The target is an AsmA-like C-terminal domain-containing protein from Actinomycetota.

Target sequence: MTAGRWEINAVDGADVRLRSGRVGLMSVNVSAPVASGLLHISAHEITLTLNLALDQLKTGNFLLQSAARSIVTRNKAHTLVYSGKGPLGETWWVSGVAQAGSIEVELGLTITPVASGASLMGEIEIVGSANMGTVHLPIPGMGTIDDFSFDVDAKLPLQASSG

Starting minibinder sequence: NKKKERIDILAFFPYLAMQAMEYQKKVDYVLKNADEGEKAKQFEKDGKDFEDFALKQSDKLMAALKKQEDKDN

This is the structural model for those sequences.
Amino acid sequence: MTAGRWEINAVDGADVRLRSGRVGLMSVNVSAPVASGLLHISAHEITLTLNLALDQLKTGNFLLQSAARSIVTRNKAHTLVYSGKGPLGETWWVSGVAQAGSIEVELGLTITPVASGASLMGEIEIVGSANMGTVHLPIPGMGTIDDFSFDVDAKLPLQASSG
Amino acid sequence: NKKKERIDILAFFPYLAMQAMEYQKKVDYVLKNADEGEKAKQFEKDGKDFEDFALKQSDKLMAALKKQEDKDN
């Protein structure tokens, strides 16, 4: 992919997946569609902005899906905004913040360009992981969670922007 | 500090997934011999009941985190 601005638009299959580490016997897998995004490639810097529609999140459990959508809407966290940047190099790494409502999480992402046959079209793979260490959840039966982590991945189509 | 408090919120969703699975198991057991009309009514009620439970727990968690944030300031 060449220098410039590359748009990530809402299309079928343009989802970001989130997978938690285990808490007790469970991990949770959530996907959320990309509402919009921008990848900017300059001579020295790469930036990534993603807007995810958390009110359209999907899980493998209907009870969880319905409840999670209601929770994010109730807490004005139905849109997640990621904004990250890093140096342009052989490996594309960005450091940034994901924000939804009052929740902010620092998250680094590795971005891998995927070959495309069209000059105005591209594709990236995004991979990230965060280890939050020990967390305490004030809910009976949960207490303290060691090595809480989550993984992020996506495969996103891009279109060159005229600016 | 803000980073740590936000991490605690993220662990809420795996907890909620555990609760959804356990709730579904109880409903399946109760409805083992129910007819299709009874199952449909219970499914709709269970969805509402679980959502109400989840929202209440979320409210409690957010209130607890807000209280801790106020003490730290």

All structures and binding effects here are computed estimates that only experiments could confirm.

Applied to the starting binder, which is the first baseline, valine in place of Leu16 with leucine in place of Ala20 is predicted to be detrimental to binding. In the binder's first helix, Leu16 rests on target Leu64, while Ala20 grazes target Asn61, Leu63 and Leu64. The candidate cannot be placed reliably on the target. Lost reach at position 16 or crowding at position 20 could be responsible.

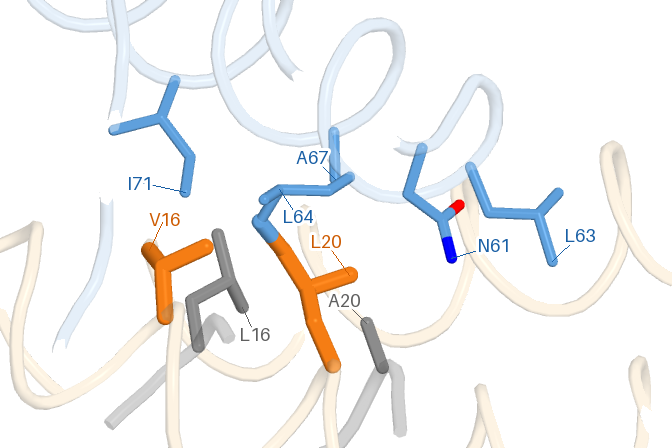
Valine in place of Leu16 and leucine in place of Ala20, with old side chains gray, new ones orange, and target Asn61, Leu63, Leu64, Ala67 and Ile71 blue. Dashes in these pictures mark polar contacts in a single prediction; the text follows the consensus of the predictions, so the two can differ.

Tyrosine in place of both Phe13 and Glu51 leaves the binder's predicted hold looser than the baseline's. Phe13 lies against target Ala68 and Ile71, and Glu51, in the second helix, hydrogen-bonds to target Ser70. No dependable bound structure emerges, so a buried hydroxyl and a lost hydrogen bond are only possible explanations.

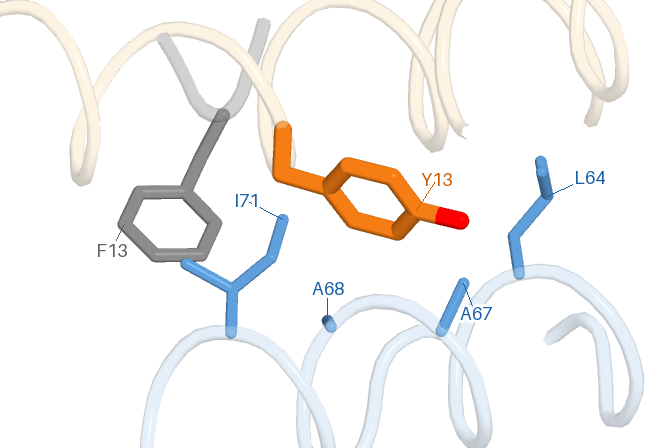
Tyrosine in place of Phe13, near target Leu64, Ala67, Ala68 and Ile71.

Lysine in place of Leu55: predicted binding deteriorates versus the baseline. Leu55 sits against Ser70, Ile71 and Arg74 on a target helix. Where the lysine would lie is uncertain, but it probably gives up hydrophobic packing while bringing a positive charge close to that arginine.

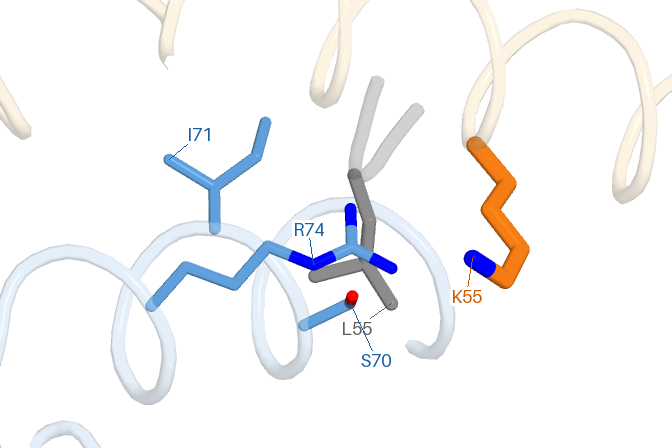
Lysine in place of Leu55, beside target Ser70, Ile71 and Arg74.

Tyrosine in place of Ala11, together with methionine in place of Phe43, is predicted to harm binding. Ala11 meets target Phe148, and Phe43 meets target Phe62. The candidate has no well-defined binding mode. Tyrosine may be too large for the alanine's space, though its effect cannot be separated from the loss of the ring at position 43.

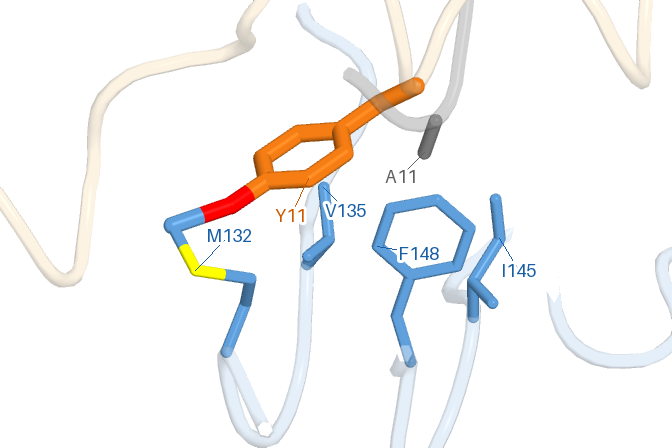
Tyrosine in place of Ala11, among target Met132, Val135, Ile145 and Phe148.

Glutamine in place of Lys4 and arginine in place of Ile7 leave the modelled hold about as it was. Lys4 has no lasting partner, whereas Gln4 hydrogen-bonds to the backbone of target Met132. Arg7 keeps the isoleucine's contact with that methionine and also reaches target Val105, presumably through its long aliphatic stem. The added contacts bring no clear advantage, and neither mutation is kept.

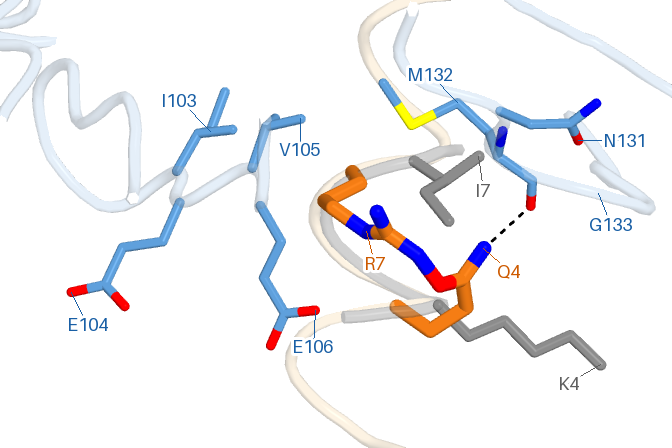
Glutamine in place of Lys4 and arginine in place of Ile7, near target Val105 and Met132.

With lysine in place of Ala11 and phenylalanine in place of Leu16, computed binding falls below the baseline. The original residues touch target Phe148 and Leu64, respectively, and the new contacts cannot be assigned with confidence. A charge in hydrophobic surroundings or an oversized ring could each spoil the fit.

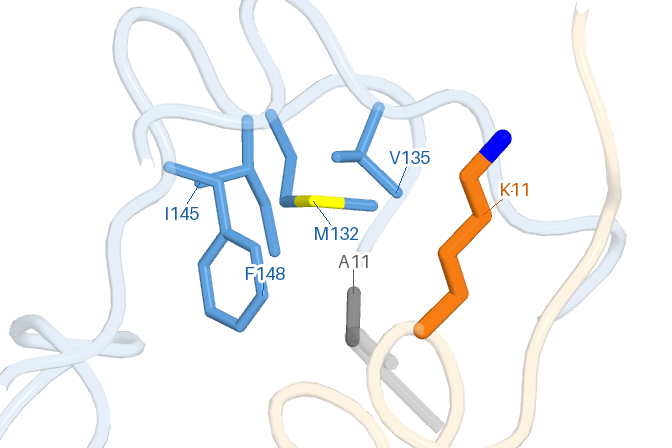
Lysine in place of Ala11, among target Met132, Val135, Ile145 and Phe148.

Tyrosine in place of Asp59 is expected to be detrimental to binding. Asp59 forms a salt bridge with target Arg74. The candidate's placement is unreliable, but a neutral tyrosine cannot supply that charge pairing, which likely accounts for the decline.

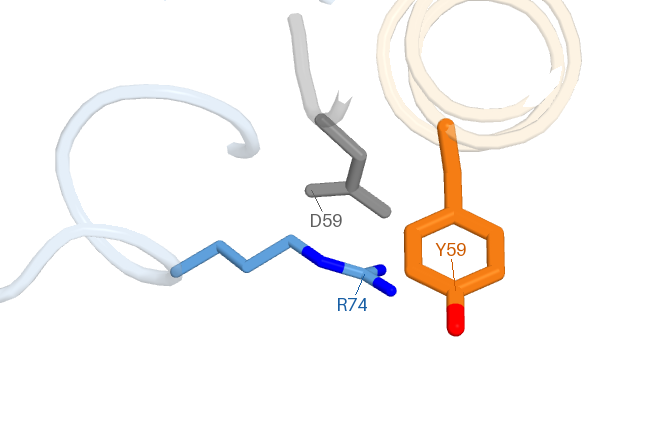
Tyrosine in place of Asp59, laid onto the baseline's pose beside target Arg74.

Leucine in place of Ala54 loosens the predicted hold. Ala54 only brushes target Ala67 and Ile71, yet the larger residue yields no trustworthy complex. A light contact need not mean spare room, and leucine may push the helices apart.

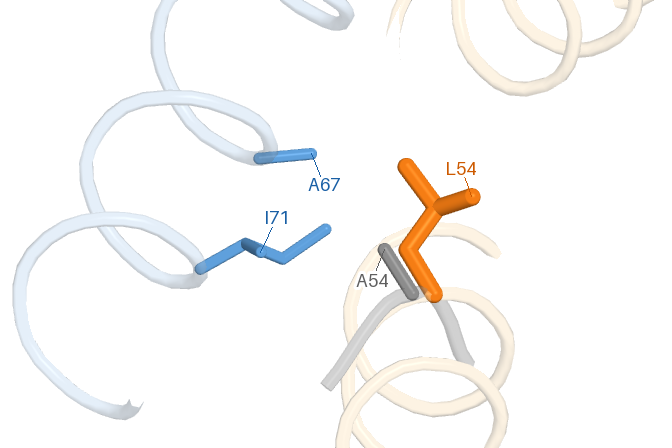
Leucine in place of Ala54, facing target Ala67 and Ile71.

Serine in place of Arg6 and phenylalanine in place of Leu65: predicted binding improves over the baseline. Arg6 leans on target Ser102, whereas Ser6 sits against target Ile103 and hydrogen-bonds to the backbone of target Glu104. Phe65 just reaches target Pro138, where the leucine has no consistent contact. Binder Ala11 also gains contact with target Val135, and binder Pro14 with target Phe148. A short polar residue may let the helix settle closer, although the two mutations are not tested apart. Both enter the baseline.

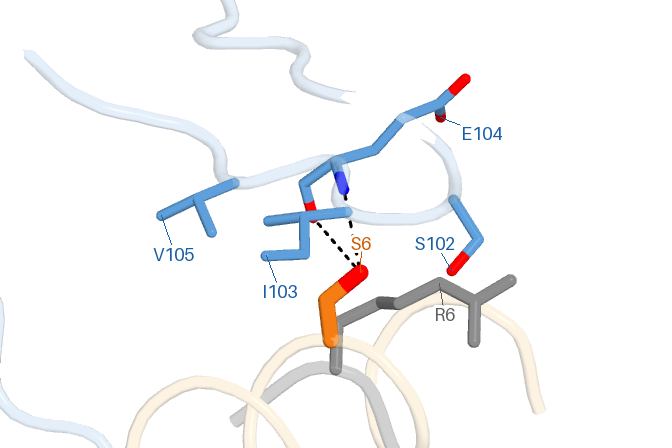
Serine in place of Arg6, alongside target Ser102, Ile103, Glu104 and Val105.

Alanine in place of Met18 is predicted to be highly detrimental to binding. In the current baseline Met18 nestles against target Val23, and without it the binder finds no convincing position. A methyl group is probably too short to maintain hydrophobic contact with this target loop.

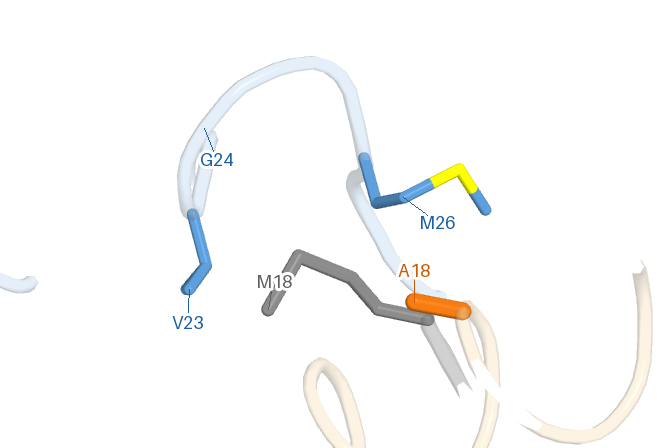
Alanine in place of Met18, near target Val23, Gly24 and Met26.

Tyrosine in place of Ala64 leaves the modelled hold much tighter. Alanine touches only target Pro138, while tyrosine covers both Pro138 and Ile139, suggesting that a broad ring suits this nonpolar loop. Elsewhere, binder Lys2 gains a hydrogen bond to the backbone of target Ser102, and binder Leu10 picks up target Ile103 and Met132, though binder Pro14 loses target Val23. This candidate becomes the baseline.

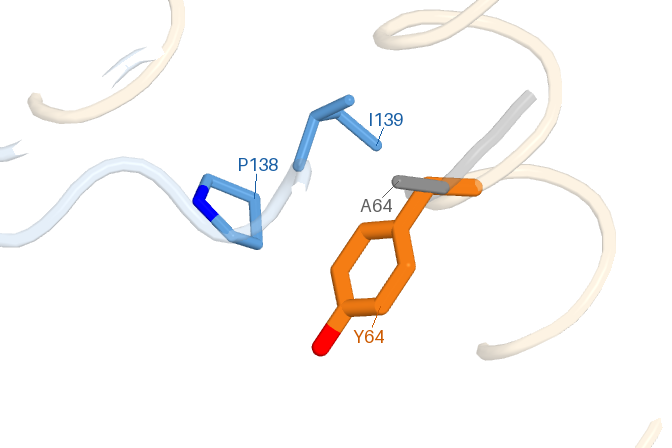
Tyrosine in place of Ala64, beside target Pro138 and Ile139.

With serine in place of Met18 and valine in place of Leu55, predicted binding deteriorates sharply. Met18 now only skims target Ile145, while Leu55 still lies on target Ser70, Ile71 and Arg74. The candidate's bound arrangement is unresolved. Both mutations shorten hydrophobic side chains at positions already sensitive to replacement, so either may contribute.

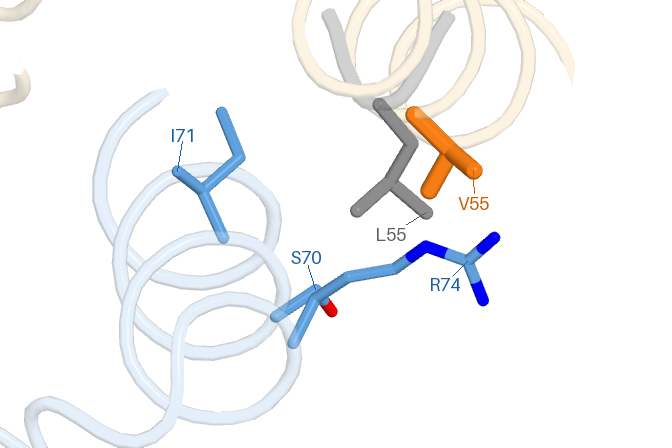
Valine in place of Leu55, beside target Ser70, Ile71 and Arg74.

Phenylalanine in place of Ser58 is predicted to be roughly neutral for binding. The ring retains the serine's contact with target Ile71 and also lies against target Asn75, while binder Pro14 regains target Val23. There seems to be room for bulk here but little reward, and the baseline keeps serine.

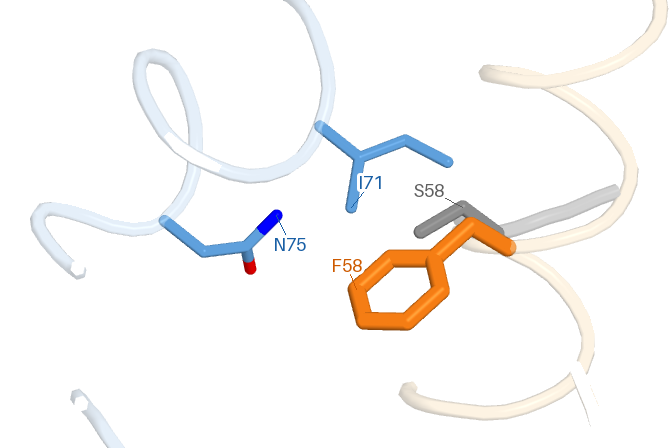
Phenylalanine in place of Ser58, near target Ile71 and Asn75.

Glutamine in place of Ile9 and arginine in place of Gly47 tighten the computed hold. Gln9 preserves the contact with target Ile103 and adds a hydrogen bond to target Ser102. Where glycine scarcely meets target Leu63, Arg47 lies along Leu63 and Ser66 and hydrogen-bonds to the latter. Binder Leu10 loses target Met132. Both new side chains combine packing with a polar tip, so either could explain the gain, and both are carried forward.

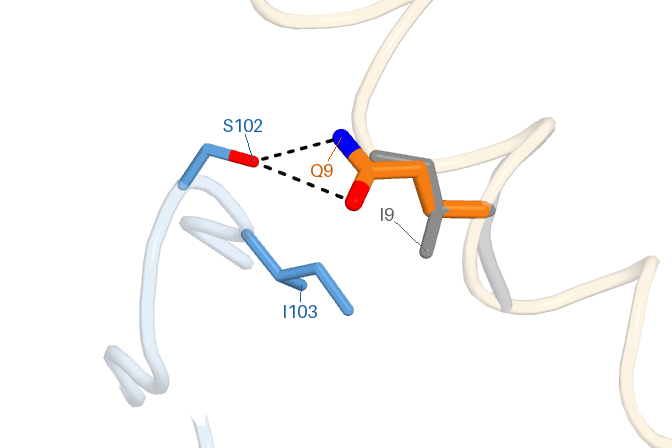
Glutamine in place of Ile9, beside target Ser102 and Ile103.

Isoleucine in place of Phe43: predicted binding holds about steady. The contact with target Phe62 disappears, as does a hydrogen bond from binder Glu51 to target Ser66. Both appear dispensable in this setting, but the mutation is not adopted.

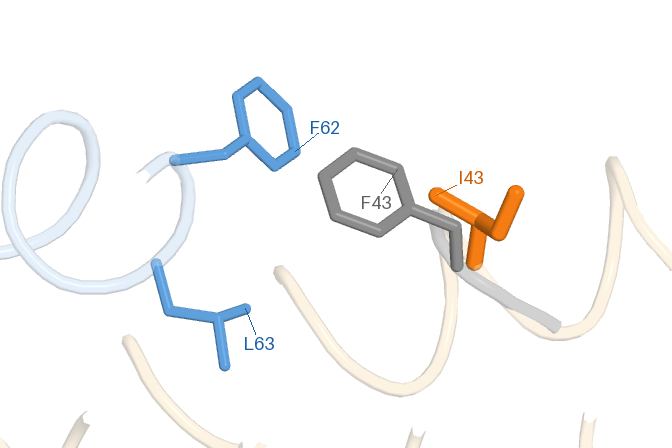
Isoleucine in place of Phe43, near target Phe62 and Leu63.

Asparagine in place of Ser6 is expected to be severely detrimental to binding. Asparagine still touches target Ile103, but its hydrogen bond goes to the target backbone at Ser102 instead of Glu104. Binder Gln9 loses its own bond to target Ser102, binder Lys2 stops packing against target Glu104, and binder Pro14 leaves target Ile145. The slightly longer side chain seems to upset a closely fitted polar network.

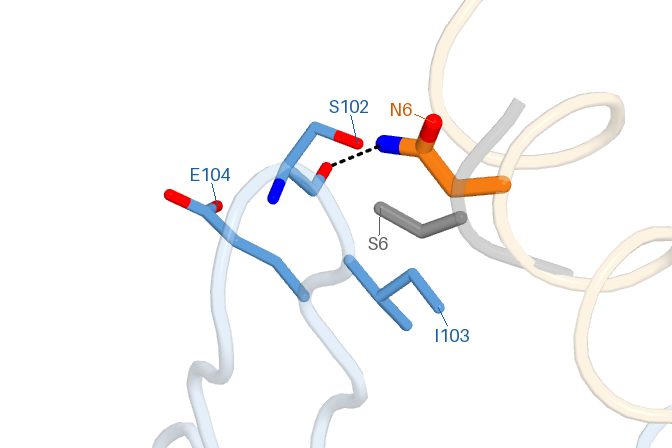
Asparagine in place of Ser6, alongside target Ser102, Ile103 and Glu104.

Methionine in place of Ser6 and isoleucine in place of Leu16 leave the predicted hold looser. Met6 touches target Glu104 but lacks the serine's backbone hydrogen bond and its contact with target Ile103. Ile16 hardly reaches target Leu64, on which the leucine rests. Either loss could matter, and new contacts from binder Phe13 and Ala17 to target Val72 and Val28, respectively, apparently do not compensate.

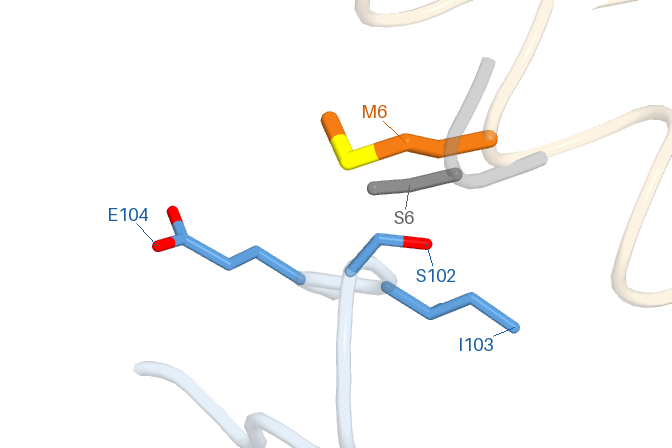
Methionine in place of Ser6, alongside target Ser102, Ile103 and Glu104.

The best design overall carries Ser6, Gln9, Arg47, Tyr64 and Phe65. It has a confidently modelled interface and is predicted to bind far better than the starting binder.

Final sequence: NKKKESIDQLAFFPYLAMQAMEYQKKVDYVLKNADEGEKAKQFEKDRKDFEDFALKQSDKLMAYFKKQEDKDN

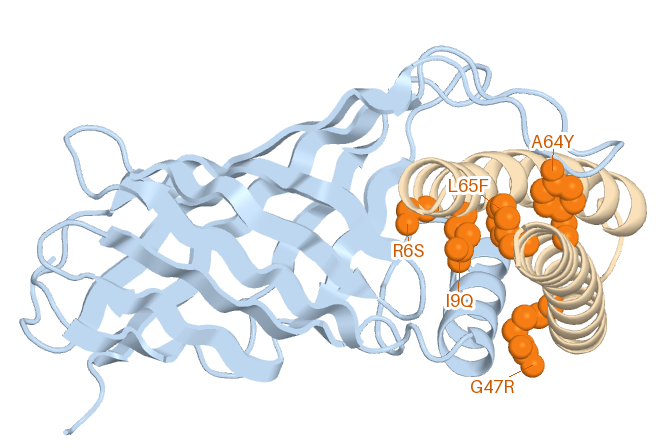
The final complex, with the target pale blue, the binder pale orange and side chains that differ from the start as orange spheres.

The predictions favor a hydrophobic binder face with well-placed polar partners. On the first helix, Leu10, Ala11 and Pro14 gather around target Phe148, Phe13 meets target Ala68 and Ile71, and Leu16 meets target Leu64. Position 18 does best with the long nonpolar methionine, and position 6 with a small serine that bonds to the backbone of target Glu104. On the second helix, the clearest single gain comes from tyrosine at 64, against target Pro138 and Ile139, while leucine at 55 and aspartate at 59 suit the region around target Arg74. Gln9 and Arg47, supported only as a pair, offer hydrogen bonds to target Ser102 and Ser66.

The predictions disfavor bulk at binder position 54, positive charge at 55, loss of the acid at 59, a short residue at 18 and asparagine at 6. Enlarging Ala11 or replacing Leu16 also looks risky, though that evidence comes only from paired mutations. Positions 4, 7, 43 and 58 tolerate the substitutions tried, and extra contacts there do not in themselves improve predicted binding.